The target is a DUF465 domain-containing protein from a Candidatus Manganitrophaceae bacterium.

Target sequence: MMTQDSNASTILREKNYRFRSLEASHLQLEETLEGFARRELLSPKEEIQKKTVQKEKLAAKDMMEEMLRRYQDTGEVNFK

Starting nanobody, numbered sequentially along the chain: QVQLQESGGGLVQPGGSLRLSCAASGLTSFVYDASWYRQAPGKERELVATTNPADSDKQYADSVKGRFTISRDNAKNTVSLQMNSLKPEDTAVYYCNLVSVLYGPDENYWGQGTQVTVSS

Predicted structure:
């Protein structure tokens, strides 16, 4: 699981739709990336797509980590 | 260019069913939240249903719970709304909406809408 098993993660998952969407997105992007990893040959277009998926997976993780930090610092559950 | 096109609207009697579809093309991200909104004459646009990119967390307006089901097929880039037990108050133009999970308000897309009319 990419998120930490903490009270903060549980609270944000429960109360914040954006956090749940980011978590679901990270899982979907991971599955897509695993699909690319199983293939021996990728076209140049597919290589670009794979790089995009990798960037989006990292972005989703970074956004969730920032939301966790902000919750831990302030108790705020509604981020934009 | 990102384009969303709704279909499946029409005229139906109370108690009937319709299935709306939204076809997306030109998407530049791999993950979007998908929603259906509706706007009745003289009223503000309201959220009807929303689902996440994995189609695993769905939210509905209280007025449609148990009657409407949102779903999506990411392989086909389509979003659907199954509407059962339709009532006259469901009459509205229905809009498909996609919002990028990662890029937020800058990647917020709307279709042109499809008319649903429930009348005896």
């Amino acid at each position: 699981m990419m998120t930490q098993d903490s009270n903060a993660s549980t609270i944000l998952r429960e109360k914040n739709y954006r956090f749940r969407s980011l978590e679901a997105s990270h899982l979907q992007l991971e599955e897509t990336l695993e699909g690319f990893a199983r293939r021996e040959l990728l076209s140049p277009k597919e290589e670009i797509q794979k790089k995009t998926v990798q960037k989006e997976k990292l972005a989703a993780k970074d956004m969730m980590e920032e939301m966790l930090r902000r919750y831990q610092d302030t108790g705020e559950v509604n981020f934009k | 260019q990102v384009q969303l096109q709704e279909s499946g609207g029409g005229l139906v009697q109370p108690g009937g069913s319709l299935r709306l579809s939204c076809a997306a093309s030109g998407l530049t991200s791999f993950v979007y939240d998908a929603s259906w909104y509706r706007q009745a004459p003289g009223k503000e646009r309201e959220l009807v249903a929303t689902t996440n990119p994995a189609d695993s967390d769905k939210q509905y307006a209280d007025s449609v719970k148990g009657r409407f089901t949102i779903s999506r097929d990411n392989a086909k880039n389509t979003v659907s709304l199954q509407m059962n037990s339709l009532k006259p108050e469901d009459t509205a133009v229905y809009y498909c909406n996609l919002v990028s999970v990662l890029y937020g308000p800058d990647e917020n897309y709307w279709g042109q809408g499809t008319q649903v009319t429930v009348s005896s």

All structures and binding effects here are model predictions, and experiments might show something different.

The first trial, L102Q in the binder's CDR3, is predicted to be deleterious. In the starting design, which serves as the template, L102 rests against target residues E56, A60 and M63. With glutamine, the binder can no longer be placed reliably. A polar amide is probably a poor match for the nonpolar surface of alanine and methionine.

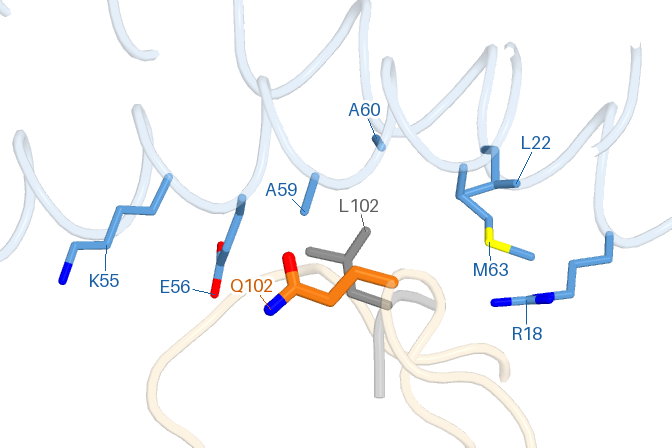
L102Q near target E56, A60 and M63, with the old side chain gray, the new one orange and target residues blue. Each close-up shows one of several predicted models, with close polar atoms joined by dashes; a bond that most other predictions lack is treated as absent in the text.

V101T, one position earlier, is predicted to be neutral, and the template stays. Valine lies against the target's S21 and L22 while its backbone hydrogen-bonds to target R18. Threonine, similar in size and shape, keeps that bond and trades the packing for a hydrogen bond to target S25, apparently an even exchange.

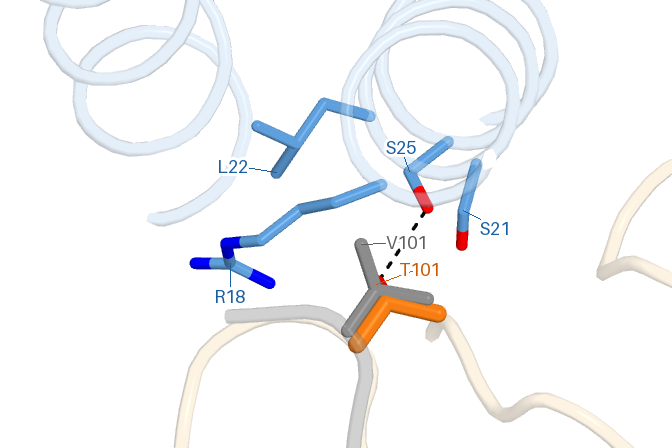
V101T with target R18, S21, L22 and S25.

V101K brings a large predicted loss. Where valine fits against the target's S21 and L22, lysine leaves no dependable binding arrangement. A long, charged side chain may be hard to accommodate so close to the helix, especially with the target's positive R18 nearby.

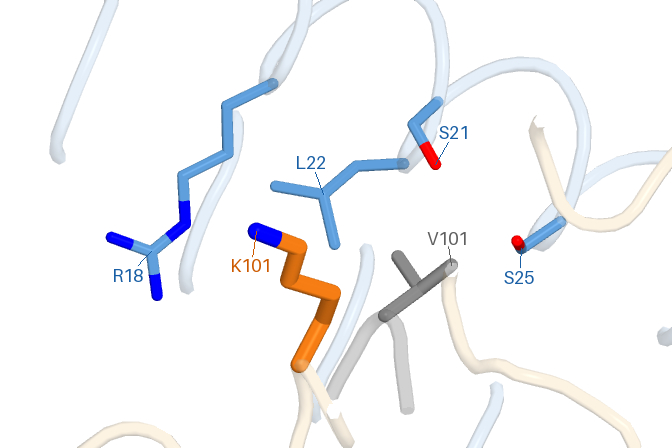
V101K beside target R18, S21, L22 and S25.

L102I is expected to help and becomes the template. Isoleucine keeps leucine's contacts with target E56 and A60, touches A59 instead of M63, and adds a backbone hydrogen bond to target R18. In CDR2, the binder's T50 and D57 also gain contacts with target Y17. Branching nearer the backbone may seat the loop better while keeping the side chain nonpolar.

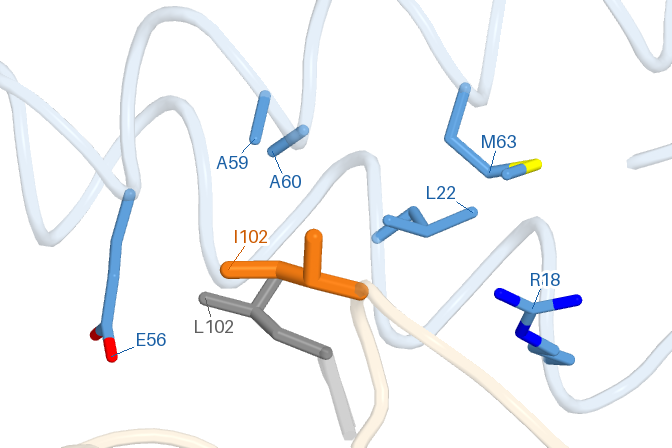
L102I among target R18, E56, A59, A60 and M63.

With F30Y in CDR1, predicted binding is essentially unchanged, and the template keeps phenylalanine. F30 lies across the target's Q49, T52 and V53, with a backbone hydrogen bond to target E56. Tyrosine holds no consistent contact, and the binder's V31 loses touch with target S25. These losses leave the neutral outcome unexplained.

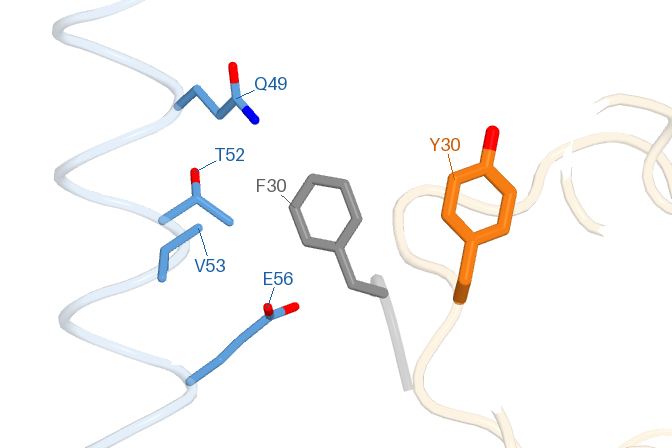
F30Y with target Q49, T52, V53 and E56.

The next trial, Q59F in CDR2, is predicted to bind worse. The binder's glutamine leans on target Y17, but phenylalanine finds no lasting partner. Although binder Y103 gains contact with target E56, binder D33 and D57 each lose an interaction with Y17, and V101 loses target S21. The rigid ring seems to disturb the arrangement around Y17 instead of stacking on it.

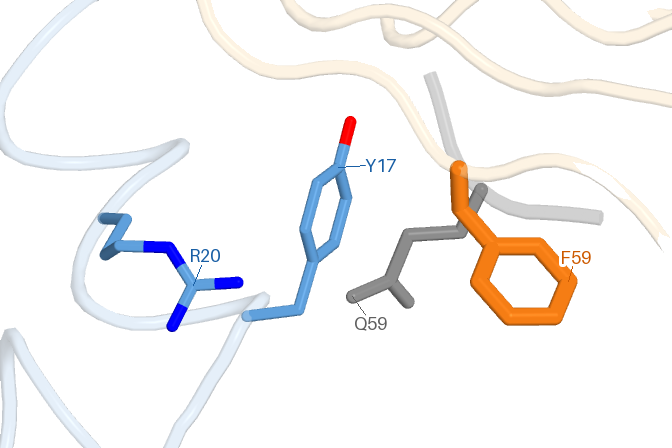
Q59F near target Y17 and R20.

I102Y is expected to hurt. Tyrosine keeps isoleucine's contacts with target E56 and A60 and reaches L22, S25 and L29, but gives up A59 and the backbone bond to R18. In CDR1, binder S29 loses its hydrogen bond to target E56, and F30 leaves target Q49 and T52. The bulky ring plausibly makes its new contacts at the neighboring loop's expense.

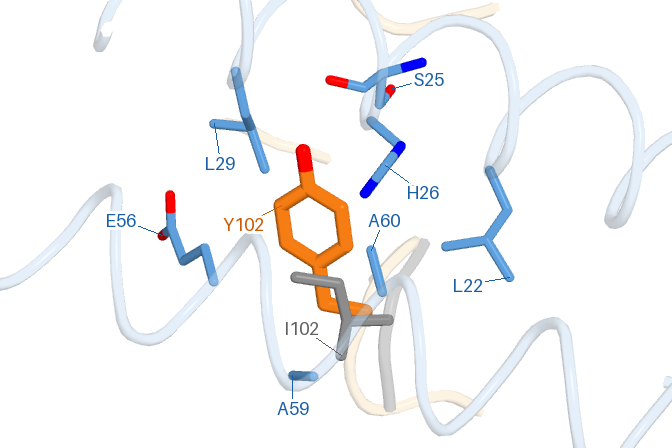
I102Y amid target L22, S25, L29, E56, A59 and A60.

D57N in CDR2 gives a predicted loss. The binder's aspartate touches target Y17, hydrogen-bonds to it through the backbone and forms a salt bridge with target R20. Asparagine retains both Y17 interactions but not the bridge. Because the two side chains are nearly the same shape, the comparison points to the negative charge as the useful feature.

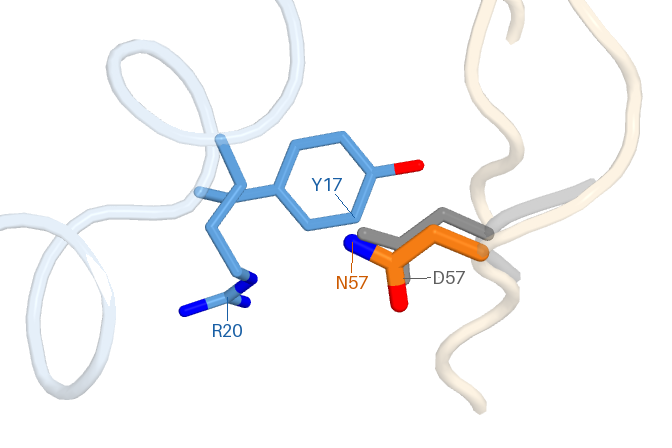
D57N facing target Y17 and R20.

V101D is predicted to be strongly deleterious. Valine's fit against target S21 and L22 gives way to a complex too uncertain to interpret. Aspartate might seem a natural partner for target R18, but this position binds that residue through the backbone. Together with lysine, it suggests that burying either charge here is costly.

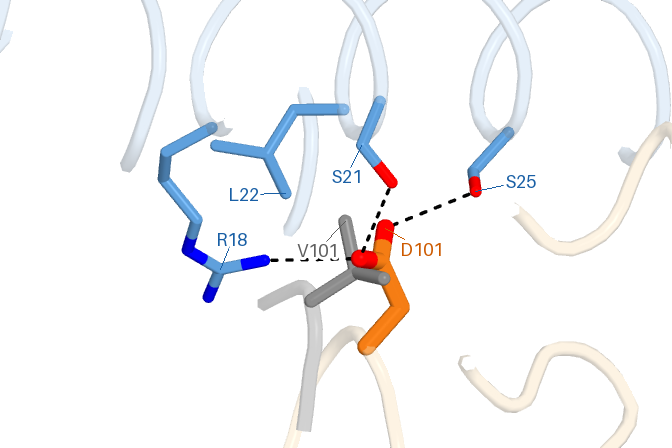
V101D alongside target R18, S21, L22 and S25.

A54R in CDR2 yields a predicted gain and joins L102I in the template. Alanine only grazes target Q28. Arginine extends along the target's A24 and L27, hydrogen-bonds to Q28 and forms a salt bridge with E31, so both its hydrocarbon stem and its charged tip find partners. That apparently outweighs the loss of binder T50's contact with target Y17 and of I102's interactions with target R18 and A59.

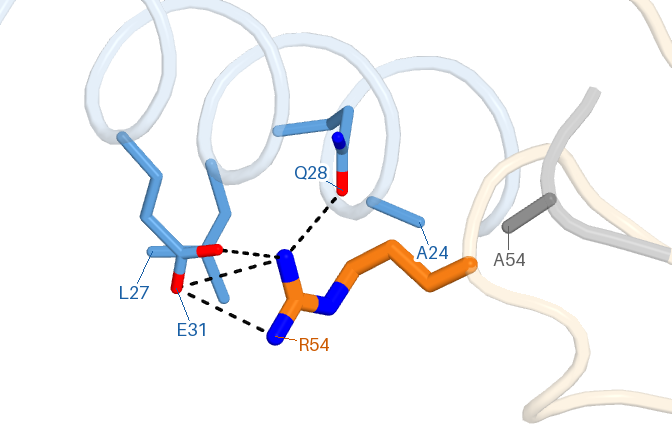
A54R with target A24, L27, Q28 and E31.

For F30I, the prediction is worse binding. Isoleucine preserves the backbone bond to target E56 but touches L29 in place of the Q49, T52 and V53 surface covered by phenylalanine. The binder's T50 and I102 recover the contacts they just lost, while R54 slips off target L27. An aromatic ring may suit this position better, though tyrosine's tolerance without steady contacts leaves the reason uncertain.

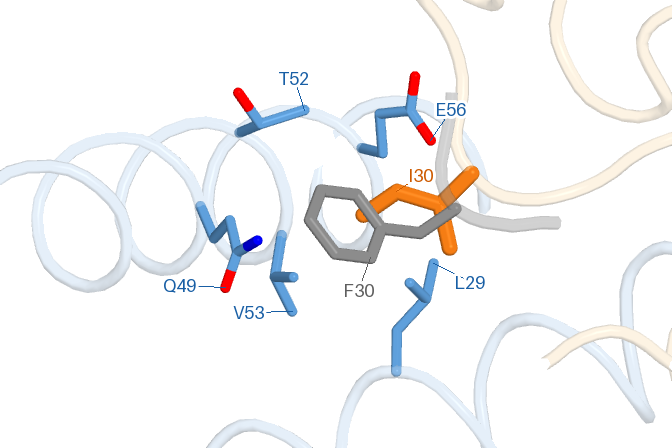
F30I near target L29, Q49, T52, V53 and E56.

D33R in CDR1 is expected to hurt badly. The binder's short aspartate hydrogen-bonds to target S21, whereas arginine leaves the binder without a credible placement. The substitution adds bulk and reverses the charge near a helix bearing the target's R18 and R20, so crowding, repulsion or both could be responsible.

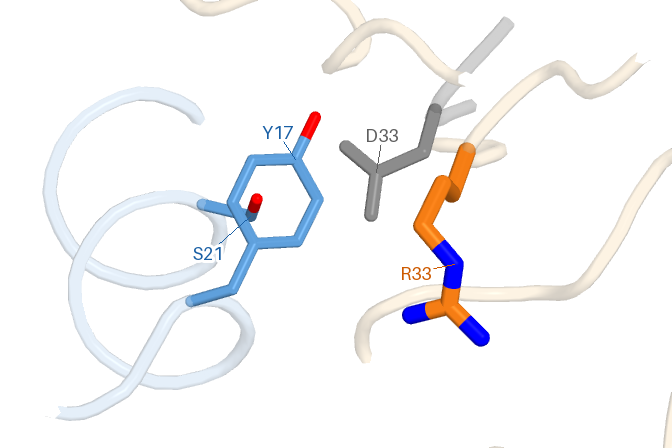
D33R beside target Y17 and S21.

G104A in CDR3 makes no real difference to predicted binding and is not adopted. Glycine and alanine both just brush target R18, although with alanine the binder's V101 loses contact with target S21. The added methyl group appears to have little to engage at this edge of the interface.

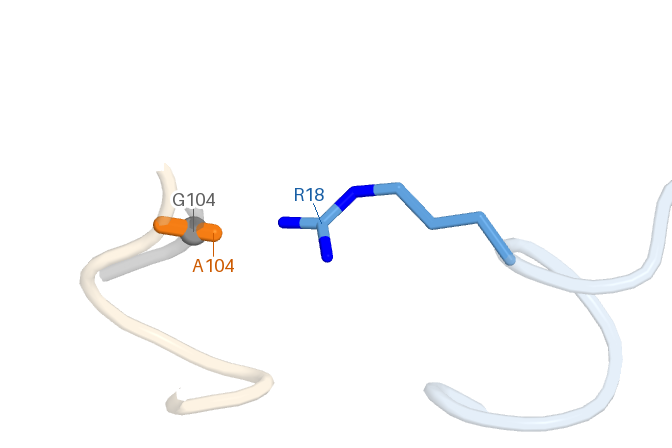
G104A next to target R18.

D57W is predicted to be deleterious. Tryptophan lies against the target's Y17 and R20, but lacks aspartate's backbone bond to the first and salt bridge to the second. As with asparagine, removing the charge accompanies a loss, and a large aromatic surface does not seem to compensate.

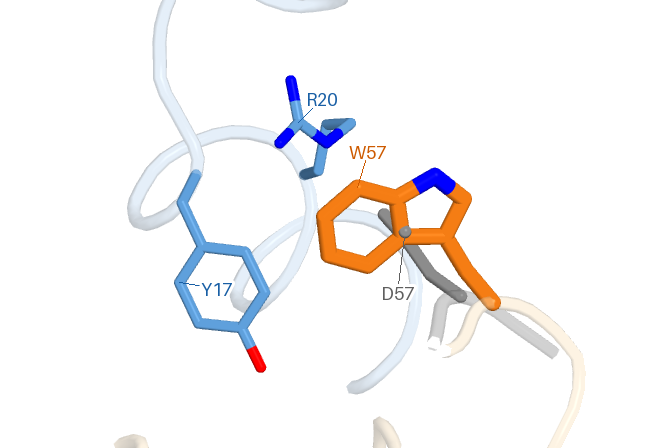
D57W against target Y17 and R20.

T50R in CDR2 comes out neutral in the predictions, leaving the template as it is. Threonine is at the margin of contact with target Y17, and arginine settles against it more fully. The new charge finds no salt-bridge partner, which may be why the extra reach brings no benefit.

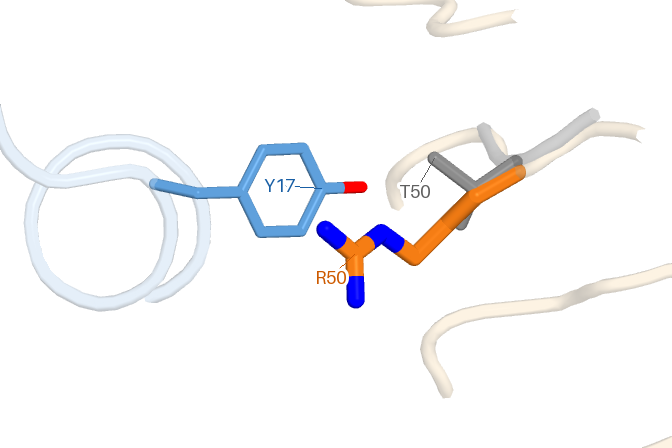
T50R near target Y17.

V101P produces a large predicted gain and enters the template. Proline keeps valine's backbone bond to target R18 and its contacts with S21 and L22, dropping one with S25. Binder I102 regains its backbone bond to R18 and touches target L22, while binder T50 returns to target Y17. Compact and uncharged like valine and threonine, proline also restricts the backbone, and may hold CDR3 in a shape that suits the helix.

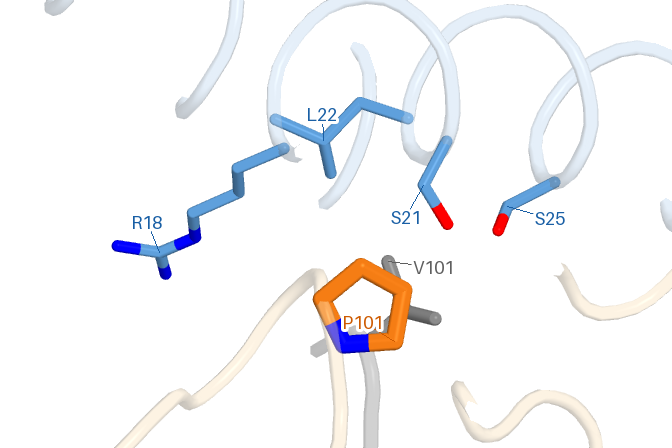
V101P with target R18, S21, L22 and S25.

The best design is A54R+V101P+L102I, which is predicted to bind far better than the starting nanobody, with a confidently modelled interface.

Final sequence: QVQLQESGGGLVQPGGSLRLSCAASGLTSFVYDASWYRQAPGKERELVATTNPRDSDKQYADSVKGRFTISRDNAKNTVSLQMNSLKPEDTAVYYCNLVSPIYGPDENYWGQGTQVTVSS

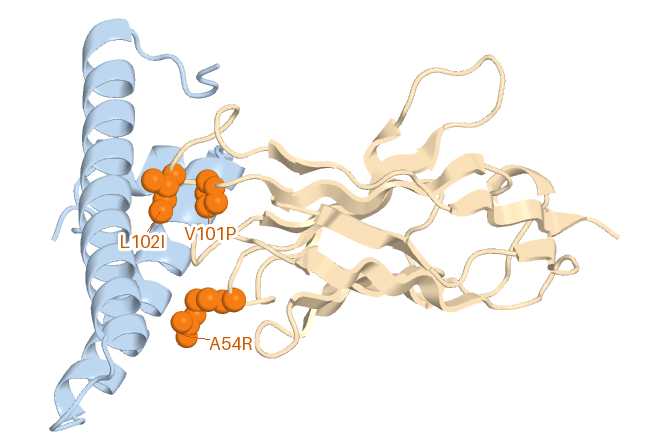
The final complex, with the target pale blue, the binder pale orange and the side chains that differ from the start as orange spheres.

The predictions favor a binder that covers the target's helical surface from Y17 to E31 and from Q49 to A60, with CDR3 bridging the two stretches. Binder position 101 does best with a compact, uncharged residue, above all proline, against target S21 and L22. Position 102 favors a medium-sized nonpolar side chain, with isoleucine the best tried, against target L22, E56, A59 and A60. In the final model, both positions hydrogen-bond to target R18 through their backbones.

Around this center, the predictions favor charges with specific partners: binder D57 opposite target R20, and binder R54 reaching target E31. They also support keeping binder D33 at target S21, Q59 at target Y17, and an aromatic residue at binder position 30, where phenylalanine covers target Q49, T52 and V53. Binder positions 50 and 104 are indifferent to the substitutions tried. The changes predicted to be most harmful are a charge of either sign at 101 and arginine at 33. Glutamine or tyrosine at 102, loss of the acid at 57, phenylalanine at 59 and isoleucine at 30 are also best avoided.